The starting design is a 76-residue helical minibinder aimed at an AMIN-like domain-containing protein from Rhodococcus.

Target sequence: MINHRIGPFAAFAACTLALMLTGCSESNSASSVAATSPASAATTGSALESESAPIPTDASPKSSAASESAKLTVTDVRVGGHEGFDRVVYELGGKGTPGWRVAYVDQAVQDGSGKTIPVSGNGILQVQIDGSAYPFDSDVEGYSGPNPVPGVPGGTVTEVNGALVFEGVTQSFIGVSAPGRPFTVSTLSDPTRVVVDVAK

Starting binder sequence: DDLSDAEAERLLRRYLSDFDRRRLRRIQRLRRSGAASRAAVEREIEKFAYQFNQENPDILSYEEAFHVLARLVFNA

Structure prediction before any mutation:
Amino acid sequence: MINHRIGPFAAFAACTLALMLTGCSESNSASSVAATSPASAATTGSALESESAPIPTDASPKSSAASESAKLTVTDVRVGGHEGFDRVVYELGGKGTPGWRVAYVDQAVQDGSGKTIPVSGNGILQVQIDGSAYPFDSDVEGYSGPNPVPGVPGGTVTEVNGALVFEGVTQSFIGVSAPGRPFTVSTLSDPTRVVVDVAK
Amino acid sequence: DDLSDAEAERLLRRYLSDFDRRRLRRIQRLRRSGAASRAAVEREIEKFAYQFNQENPDILSYEEAFHVLARLVFNA
């Protein structure tokens, strides 16, 4: 018996941000400047993707607590290059707000099985997402795309390896081209995401 | 083509780590003790089969891993 992919392919939930074209502010008094120009609108339309985040400066371990009763499953893993850093996005489905613990480790060891995972690069960030649930408990289909997820060619993120749940925690490893690169971690909503930016 | 129960068990055992083997024995003890409901034991098997399939996607399907583990726990 060969397993088959029964779940529907999650078409990107394209959150089409409808720009409100109310011109009330355009008729303001002293500044009849067209400063709300296309650049503003374009930035708004791409704010979720092109958000100009500060370049990370700190490589120390970082953490945040999950909301009580969170039941979240990673549904997508994306990697993209930005000016000054590469960005890894863990998209989550389910309920609540994720927690996270992110720190450099000397070796990638898979929780549960204890197997050593080869990760490309010269540094390894371990990402642990708290408030995680197995797909059969969160009622969302888990990530089924490529593993490892390819990094940015010529960038600082070499790959993202894994997004496996064990005992309420999703474990992932980010390969980094050089050791000790600064990074930041943040949570976004709608959809719920854990975002890791790694300095170039 | 479908794997026989014996073939599926051989594959599962080949890919279990030492930690996985201890986990299997722990679940077997949990079942034998009678301290946990059948549903609770099955939940442990679900979690184990899920992890096995995620780490070894080309070896056994989730359903195959669950079936083997359930046999090893309930028929042991």

The binder rests mainly on its third helix, where Arg43, Glu46, Lys47 and Tyr50 meet the target's stretch from Tyr134 to Asp137, and Gln54 lies against the target's Leu164. A target loop, Gln110 to Lys115, is held between that helix's Gln51 and Glu55 and the binder's Tyr15, Ser17, Phe19 and Asp20. Every structure and binding effect described here is a computed estimate that experiments would have to confirm.

For the binder carrying Tyr15 to Arg, predicted association with the target is on par with the running best, here the starting design. Position 15 hydrogen-bonds to the target's Lys115 through its backbone, which arginine can presumably supply as well as tyrosine. Tyr15 stays.

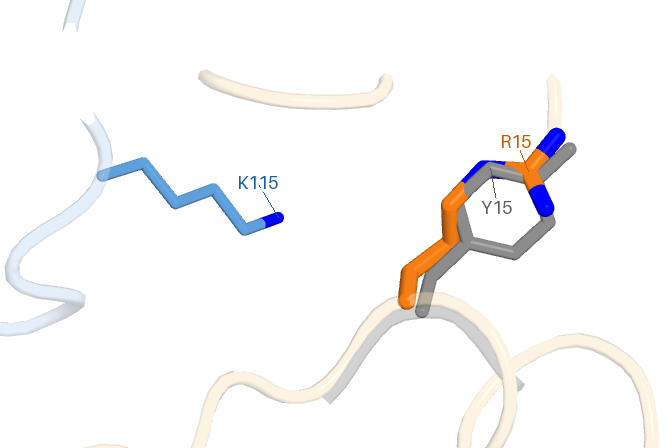
Tyr15 to Arg beside the target's Lys115, with the old side chain in gray, the new one in orange and target residues in blue. Each close-up shows one of several predicted models, with close polar atoms joined by dashes; the text counts only contacts that most of the models share.

If Asn56 to His goes ahead, the running best is expected to remain the better binder. This loop residue only grazes the target's Lys115, and histidine makes no lasting contact. The binder shifts, gaining a salt bridge from Asp20 to Lys115 but losing the hydrogen bonds from Tyr15 and Ser17 to the target loop, apparently a poor trade.

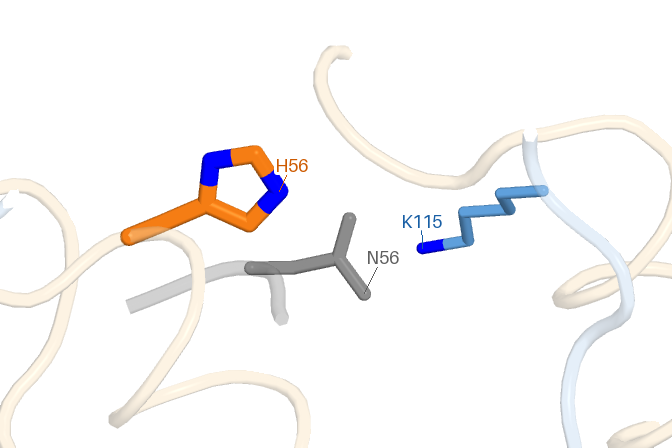
Asn56 to His near the target's Lys115.

In the mutant combining Arg14 to Ala, Asp20 to Glu and Arg43 to His, modelled recognition of the target is better. Position 14 has no steady contact either way, and Glu20 lies against the target's Ser113 as aspartate did. His43 trades a salt bridge with the target's Asp137 for a hydrogen bond, while packing against both Asp137 and Phe136. The ring may suit this partly aromatic patch, though this mutant alone cannot apportion credit. All three mutations enter the running best.

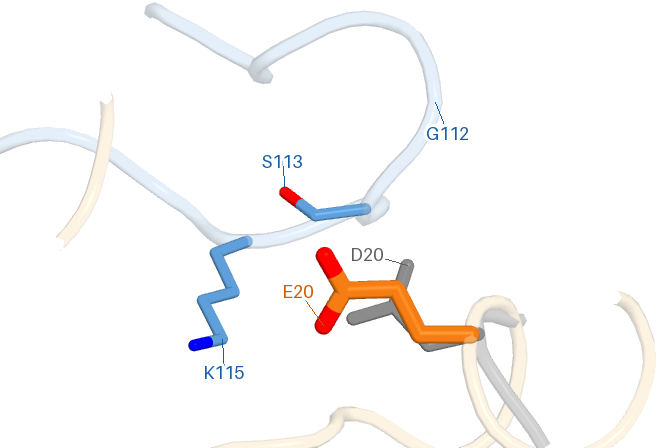
Asp20 to Glu beside the target's Gly112, Ser113 and Lys115.

Glu55 to Ser is predicted to leave the binder far less able to bind. From the third helix, glutamate lies along the target's Gln110 and Leu164 and hydrogen-bonds to Ser113. Serine manages only a hydrogen bond to Gln110, and is probably too short to link the target's loop and strand.

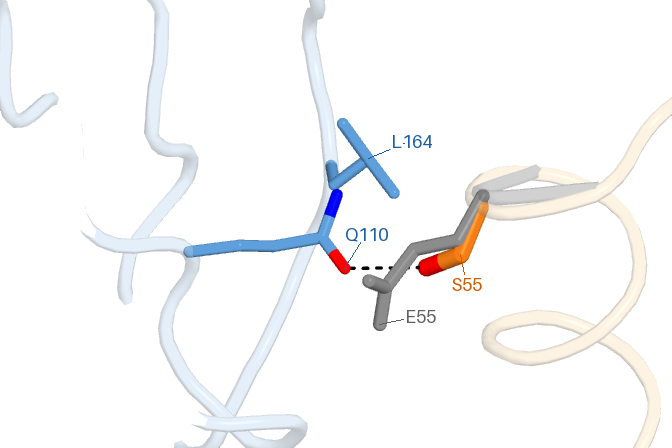
Glu55 to Ser with the target's Gln110 and Leu164, the old binder overlaid on the new pose.

The computed effect on binding of Tyr15 to Arg, Phe19 to Gln and Asp58 to Glu together is neutral. Arg15 keeps the backbone bond but brings a positive charge near the target's Lys115. Where Phe19 packed against the target's Ser113 and Gly114, glutamine hydrogen-bonds to the backbone of Gly112 and Gly114, so polar contacts may be able to replace the ring. Position 58 stays off the interface, and the running best is unchanged.

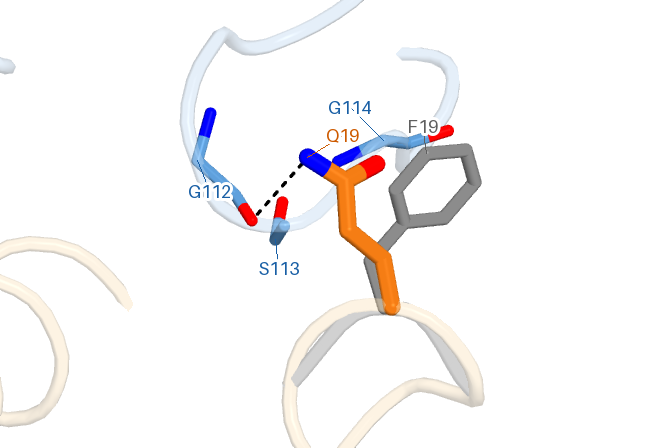
Phe19 to Gln against the target's Gly112, Ser113 and Gly114.

With Glu20 to Asp, His43 to Arg and Glu46 to Arg, predicted association is strongly disfavored relative to the running best. Arg43 restores the salt bridge to the target's Asp137, and Arg46 still lies on Phe136. But Asp20 loses contact, and the binder's Tyr15, Ser17 and Glu55 all lose hydrogen bonds to the target loop. That loosening may explain the drop, though no single mutation can be blamed.

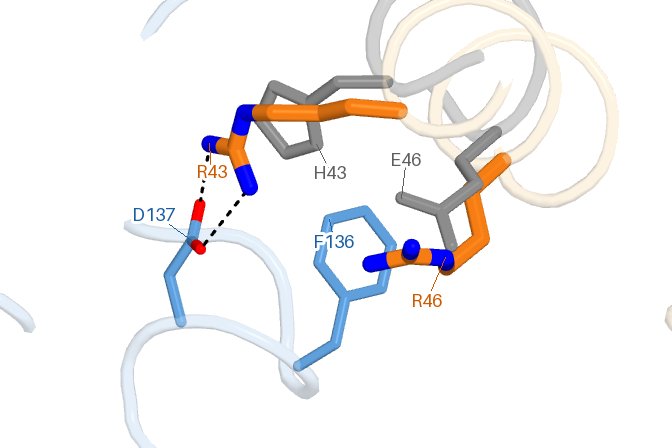
His43 to Arg and Glu46 to Arg near the target's Phe136 and Asp137.

If Phe19 to Tyr, Arg23 to Leu and Asn56 to His go in, the running best is expected to be much the better binder. Beforehand, Phe19 rests on the target loop, Arg23 brushes the target's Tyr134 and Phe166, and Asn56 grazes its Lys115. The mutant cannot be placed reliably, so its contacts are unknown, although His56 has already been unfavorable alone.

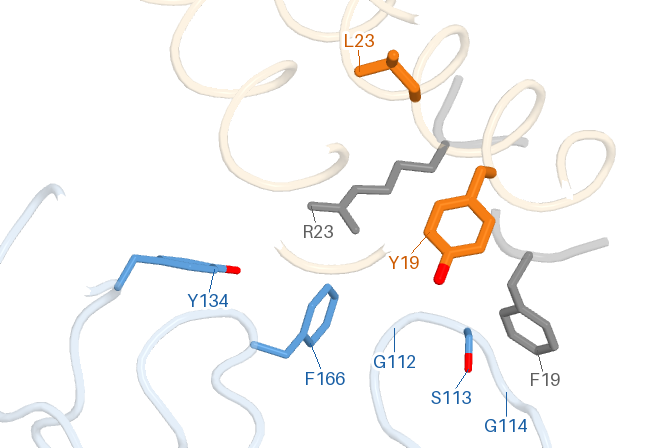
Phe19 to Tyr and Arg23 to Leu, overlaid on the earlier pose near the target's Gly112 to Gly114, Tyr134 and Phe166.

With Glu20 to Asp alone, modelled recognition is much poorer. The charge is the same, but the side chain is one methylene shorter and now only skims the target's Ser113. Isolating this reversal suggests that Glu20 contributed to the earlier gain, and that length matters here.

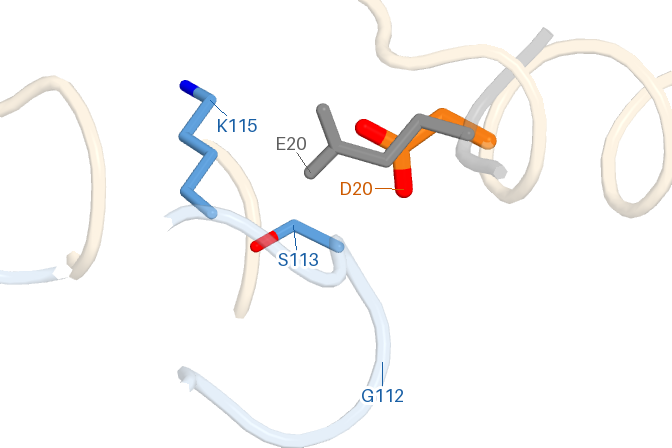
Glu20 to Asp near the target's Gly112, Ser113 and Lys115.

Arg23 to Lys, Asn53 to Gln and Tyr62 to Phe together are predicted to leave the binder less able to bind. Lys23 still brushes the target's Phe166 but no longer Tyr134, and the other two positions have no steady contact before or after. The binder moves, but these small contact changes do not explain the loss.

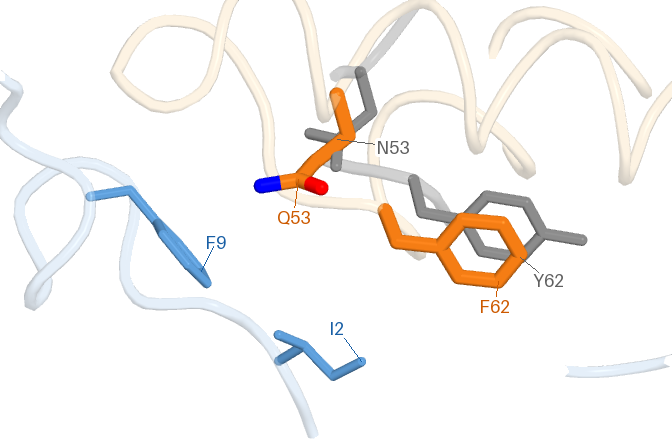
Tyr62 to Phe and Asn53 to Gln, with the target's Ile2 and Phe9.

The computed effect of Glu46 to Met on binding, judged against the running best, is an improvement. Both side chains pack against the target's Phe136, but flexible, nonpolar methionine is probably a better partner for an aromatic ring than a carboxylate that prefers water. As the binder resettles, its Lys47 gains a salt bridge to the target's Glu167, though its Glu44 also nears that negative charge. Met46 is carried forward.

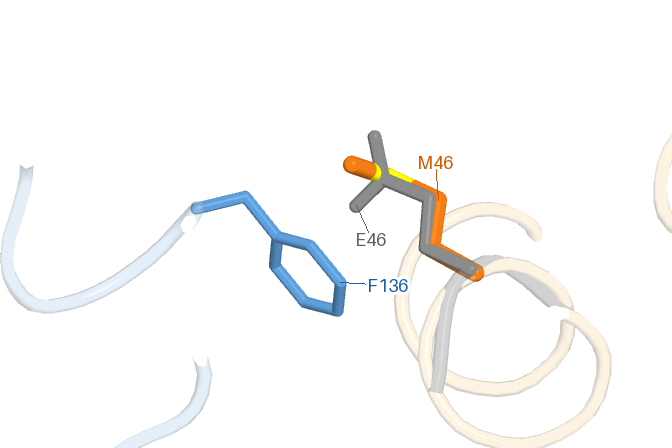
Glu46 to Met against the target's Phe136.

For the binder carrying Phe48 to Leu, predicted association is strongly disfavored. Neither residue makes steady contact with the target, yet the binder shifts. Despite new contacts elsewhere, its Tyr15 and Ser17 lose their hydrogen bonds to the target loop, and Glu20 leaves Ser113. Phe48 may support the binder's own packing and so position the residues that do touch.

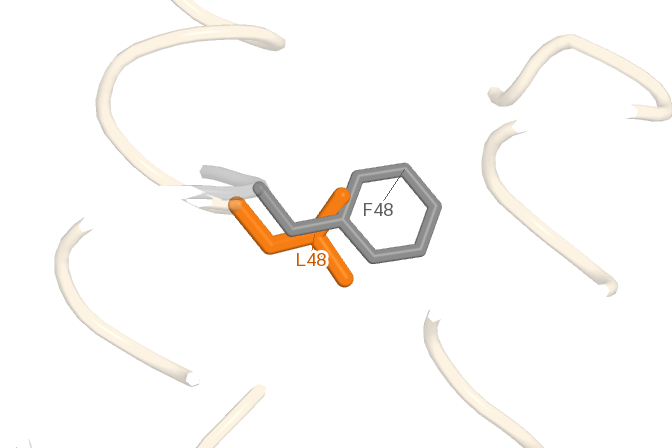
Phe48 to Leu, with no target residue close enough to draw.

If Leu16 to Phe, Ile45 to Val and Tyr62 to Phe go ahead, the running best is expected to stay the better binder. Positions 16 and 45 remain off the interface, while Phe62 newly reaches the target's Phe136. However, the binder's Tyr50 and Gln51 leave the target's Leu164, and Gln51 loses its hydrogen bond to the backbone of Asp111, which may outweigh the gain.

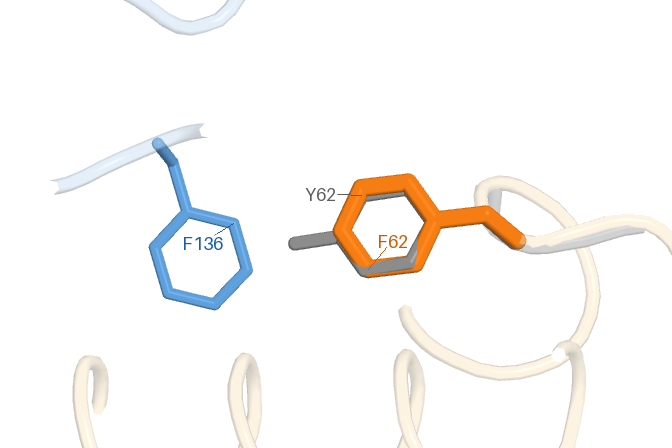
Tyr62 to Phe by the target's Phe136, the old binder overlaid on the new pose.

In the mutant with Tyr15 to Arg, Tyr62 to Phe and Glu64 to Gln, modelled recognition is intact. Arg15 again keeps the backbone bond to the target's Lys115. On the fourth helix, Phe62 only grazes the target's Cys15 and Gln64 makes no steady contact. Phe62 thus seems tolerable, at least in this company, but none of the three is adopted.

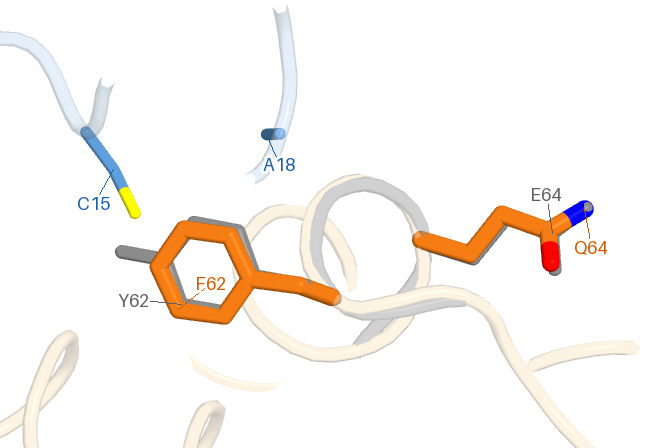
Tyr62 to Phe and Glu64 to Gln near the target's Cys15 and Ala18, the old binder overlaid on the new pose.

Glu55 to Asp is predicted to leave the binder far less able to bind. Like serine, aspartate hydrogen-bonds to the target's Gln110 but gives up Ser113 and Leu164, and the binder's Tyr50 and Gln51 come off Leu164 too. Because the charge is preserved, the likely shortfall is reach.

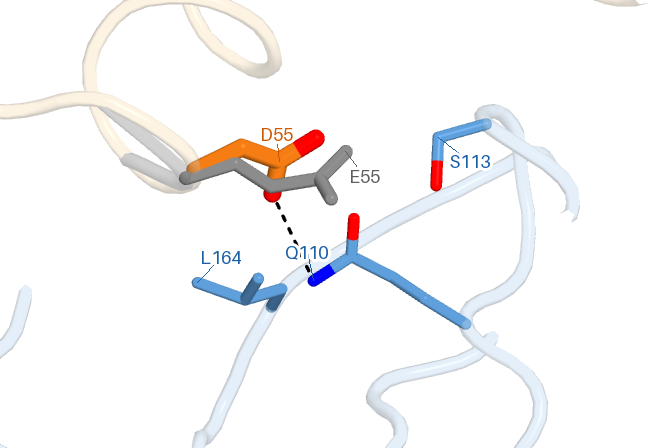
Glu55 to Asp with the target's Gln110, Ser113 and Leu164, the old binder overlaid on the new pose.

The computed effect of Ser17 to Asp, Gln51 to Tyr and Gln54 to Met is a large reduction in binding. Asp17 swaps a hydrogen bond to the backbone of the target's Ser113 for a salt bridge with Lys115. Tyr51 abandons the target's Asp111 and Gly112 for Tyr134 and the strand from Leu164 to Phe166, while Met54 stays on Leu164. The binder's Tyr15 and Glu20 also lose their hold on the loop, and the new contacts seem unable to compensate.

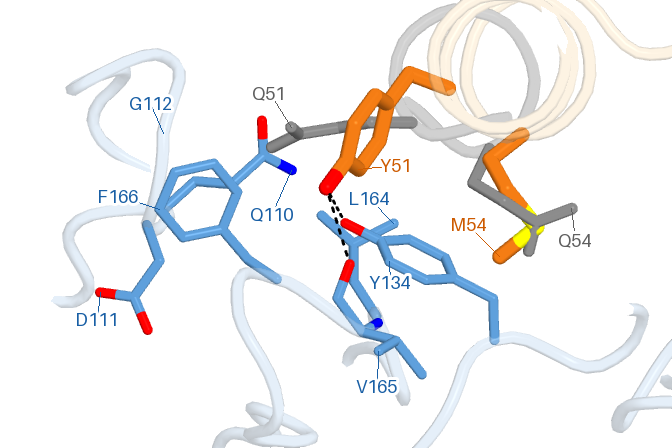
Gln51 to Tyr and Gln54 to Met among the target's Gln110 to Gly112, Tyr134 and Leu164 to Phe166.

For the binder carrying His43 to Asn, Tyr50 to Ile and Gln51 to Tyr, predicted association is strongly disfavored. No trustworthy pose emerges, so only the old contacts can be read. Tyr50 spans the target's Tyr134, Pro135, Phe136, Leu164 and Val165, a surface isoleucine would probably struggle to cover, but His43 on Asp137 and Gln51 on Asp111 are replaced at the same time.

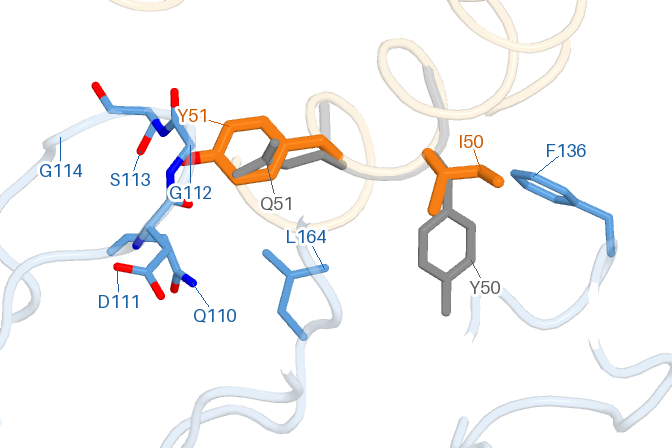
Tyr50 to Ile and Gln51 to Tyr, overlaid on the earlier pose near the target's Gln110 to Gly114, Phe136 and Leu164.

If Glu20 to Asp is made with Met46 now in place, the running best is again expected to bind far better. This time aspartate still packs against the target's Ser113, so lost contact there cannot be the whole explanation. The binder's Tyr50 and Gln51 lose the target's Leu164, and Gln51 trades Gly112 for Phe166, hinting that position 20 influences how the third helix sits.

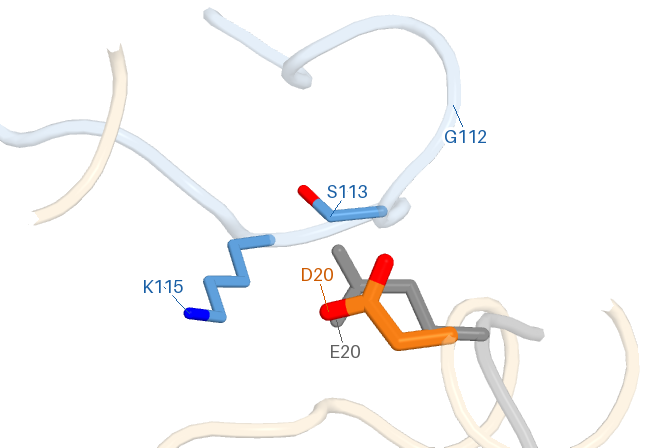
Glu20 to Asp beside the target's Gly112, Ser113 and Lys115.

In the mutant combining Glu20 to Asp, His43 to Phe and Glu55 to Gln, modelled recognition is much poorer, and the binder's placement is too uncertain to interpret. Phenylalanine cannot make His43's hydrogen bond to the target's Asp137, and glutamine keeps Glu55's length without its charge. Asp20 is costly by itself, however, so neither of the others can be judged.

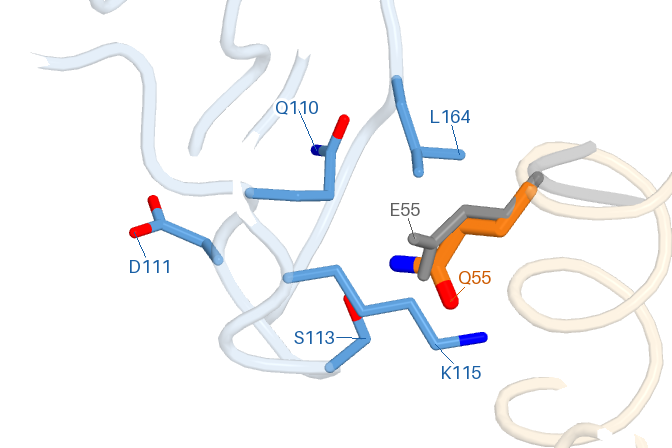
Glu55 to Gln, overlaid on the earlier pose near the target's Gln110, Asp111, Ser113, Lys115 and Leu164.

The best design overall carries Arg14 to Ala, Asp20 to Glu, Arg43 to His and Glu46 to Met. It is predicted to bind far better than the starting design, and its interface is modelled with confidence.

Final binder sequence: DDLSDAEAERLLRAYLSDFERRRLRRIQRLRRSGAASRAAVEHEIMKFAYQFNQENPDILSYEEAFHVLARLVFNA

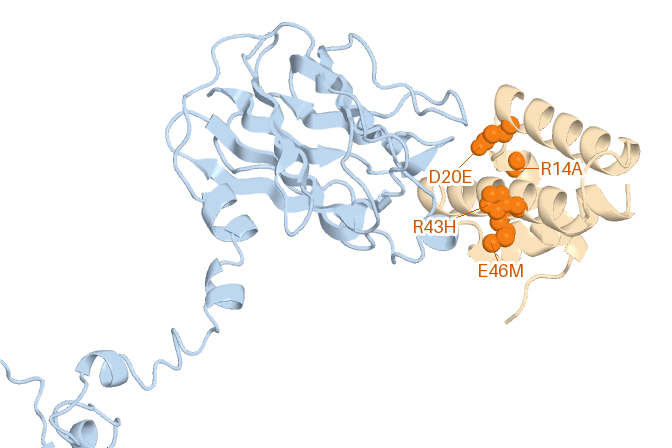
The final complex, with the target in pale blue, the binder in pale orange and the side chains that differ from the start as orange spheres.

The predictions favor a binder that holds two regions of this target at once. On the patch around the target's Phe136, they favor nonpolar methionine over glutamate at binder position 46. The best design surrounds it with His43 hydrogen-bonding to Asp137, Lys47 pairing with Glu167, and the broad ring of Tyr50 reaching across to Leu164, though none of these was varied alone. At the target's Gln110 to Lys115 loop, they favor glutamate at binder positions 20 and 55, supported by hydrogen bonds from Ser17, Gln51 and the backbone of position 15.

Binder position 15 tolerates arginine, and positions 19 and 62 appear to have some latitude. The predictions argue against shortening either glutamate, even with its charge preserved, and against leucine at 48 or histidine at 56, where the original residues have little or no contact with the target. They also discourage gaining a salt bridge or an aromatic contact at the price of the binder's hold on the target loop.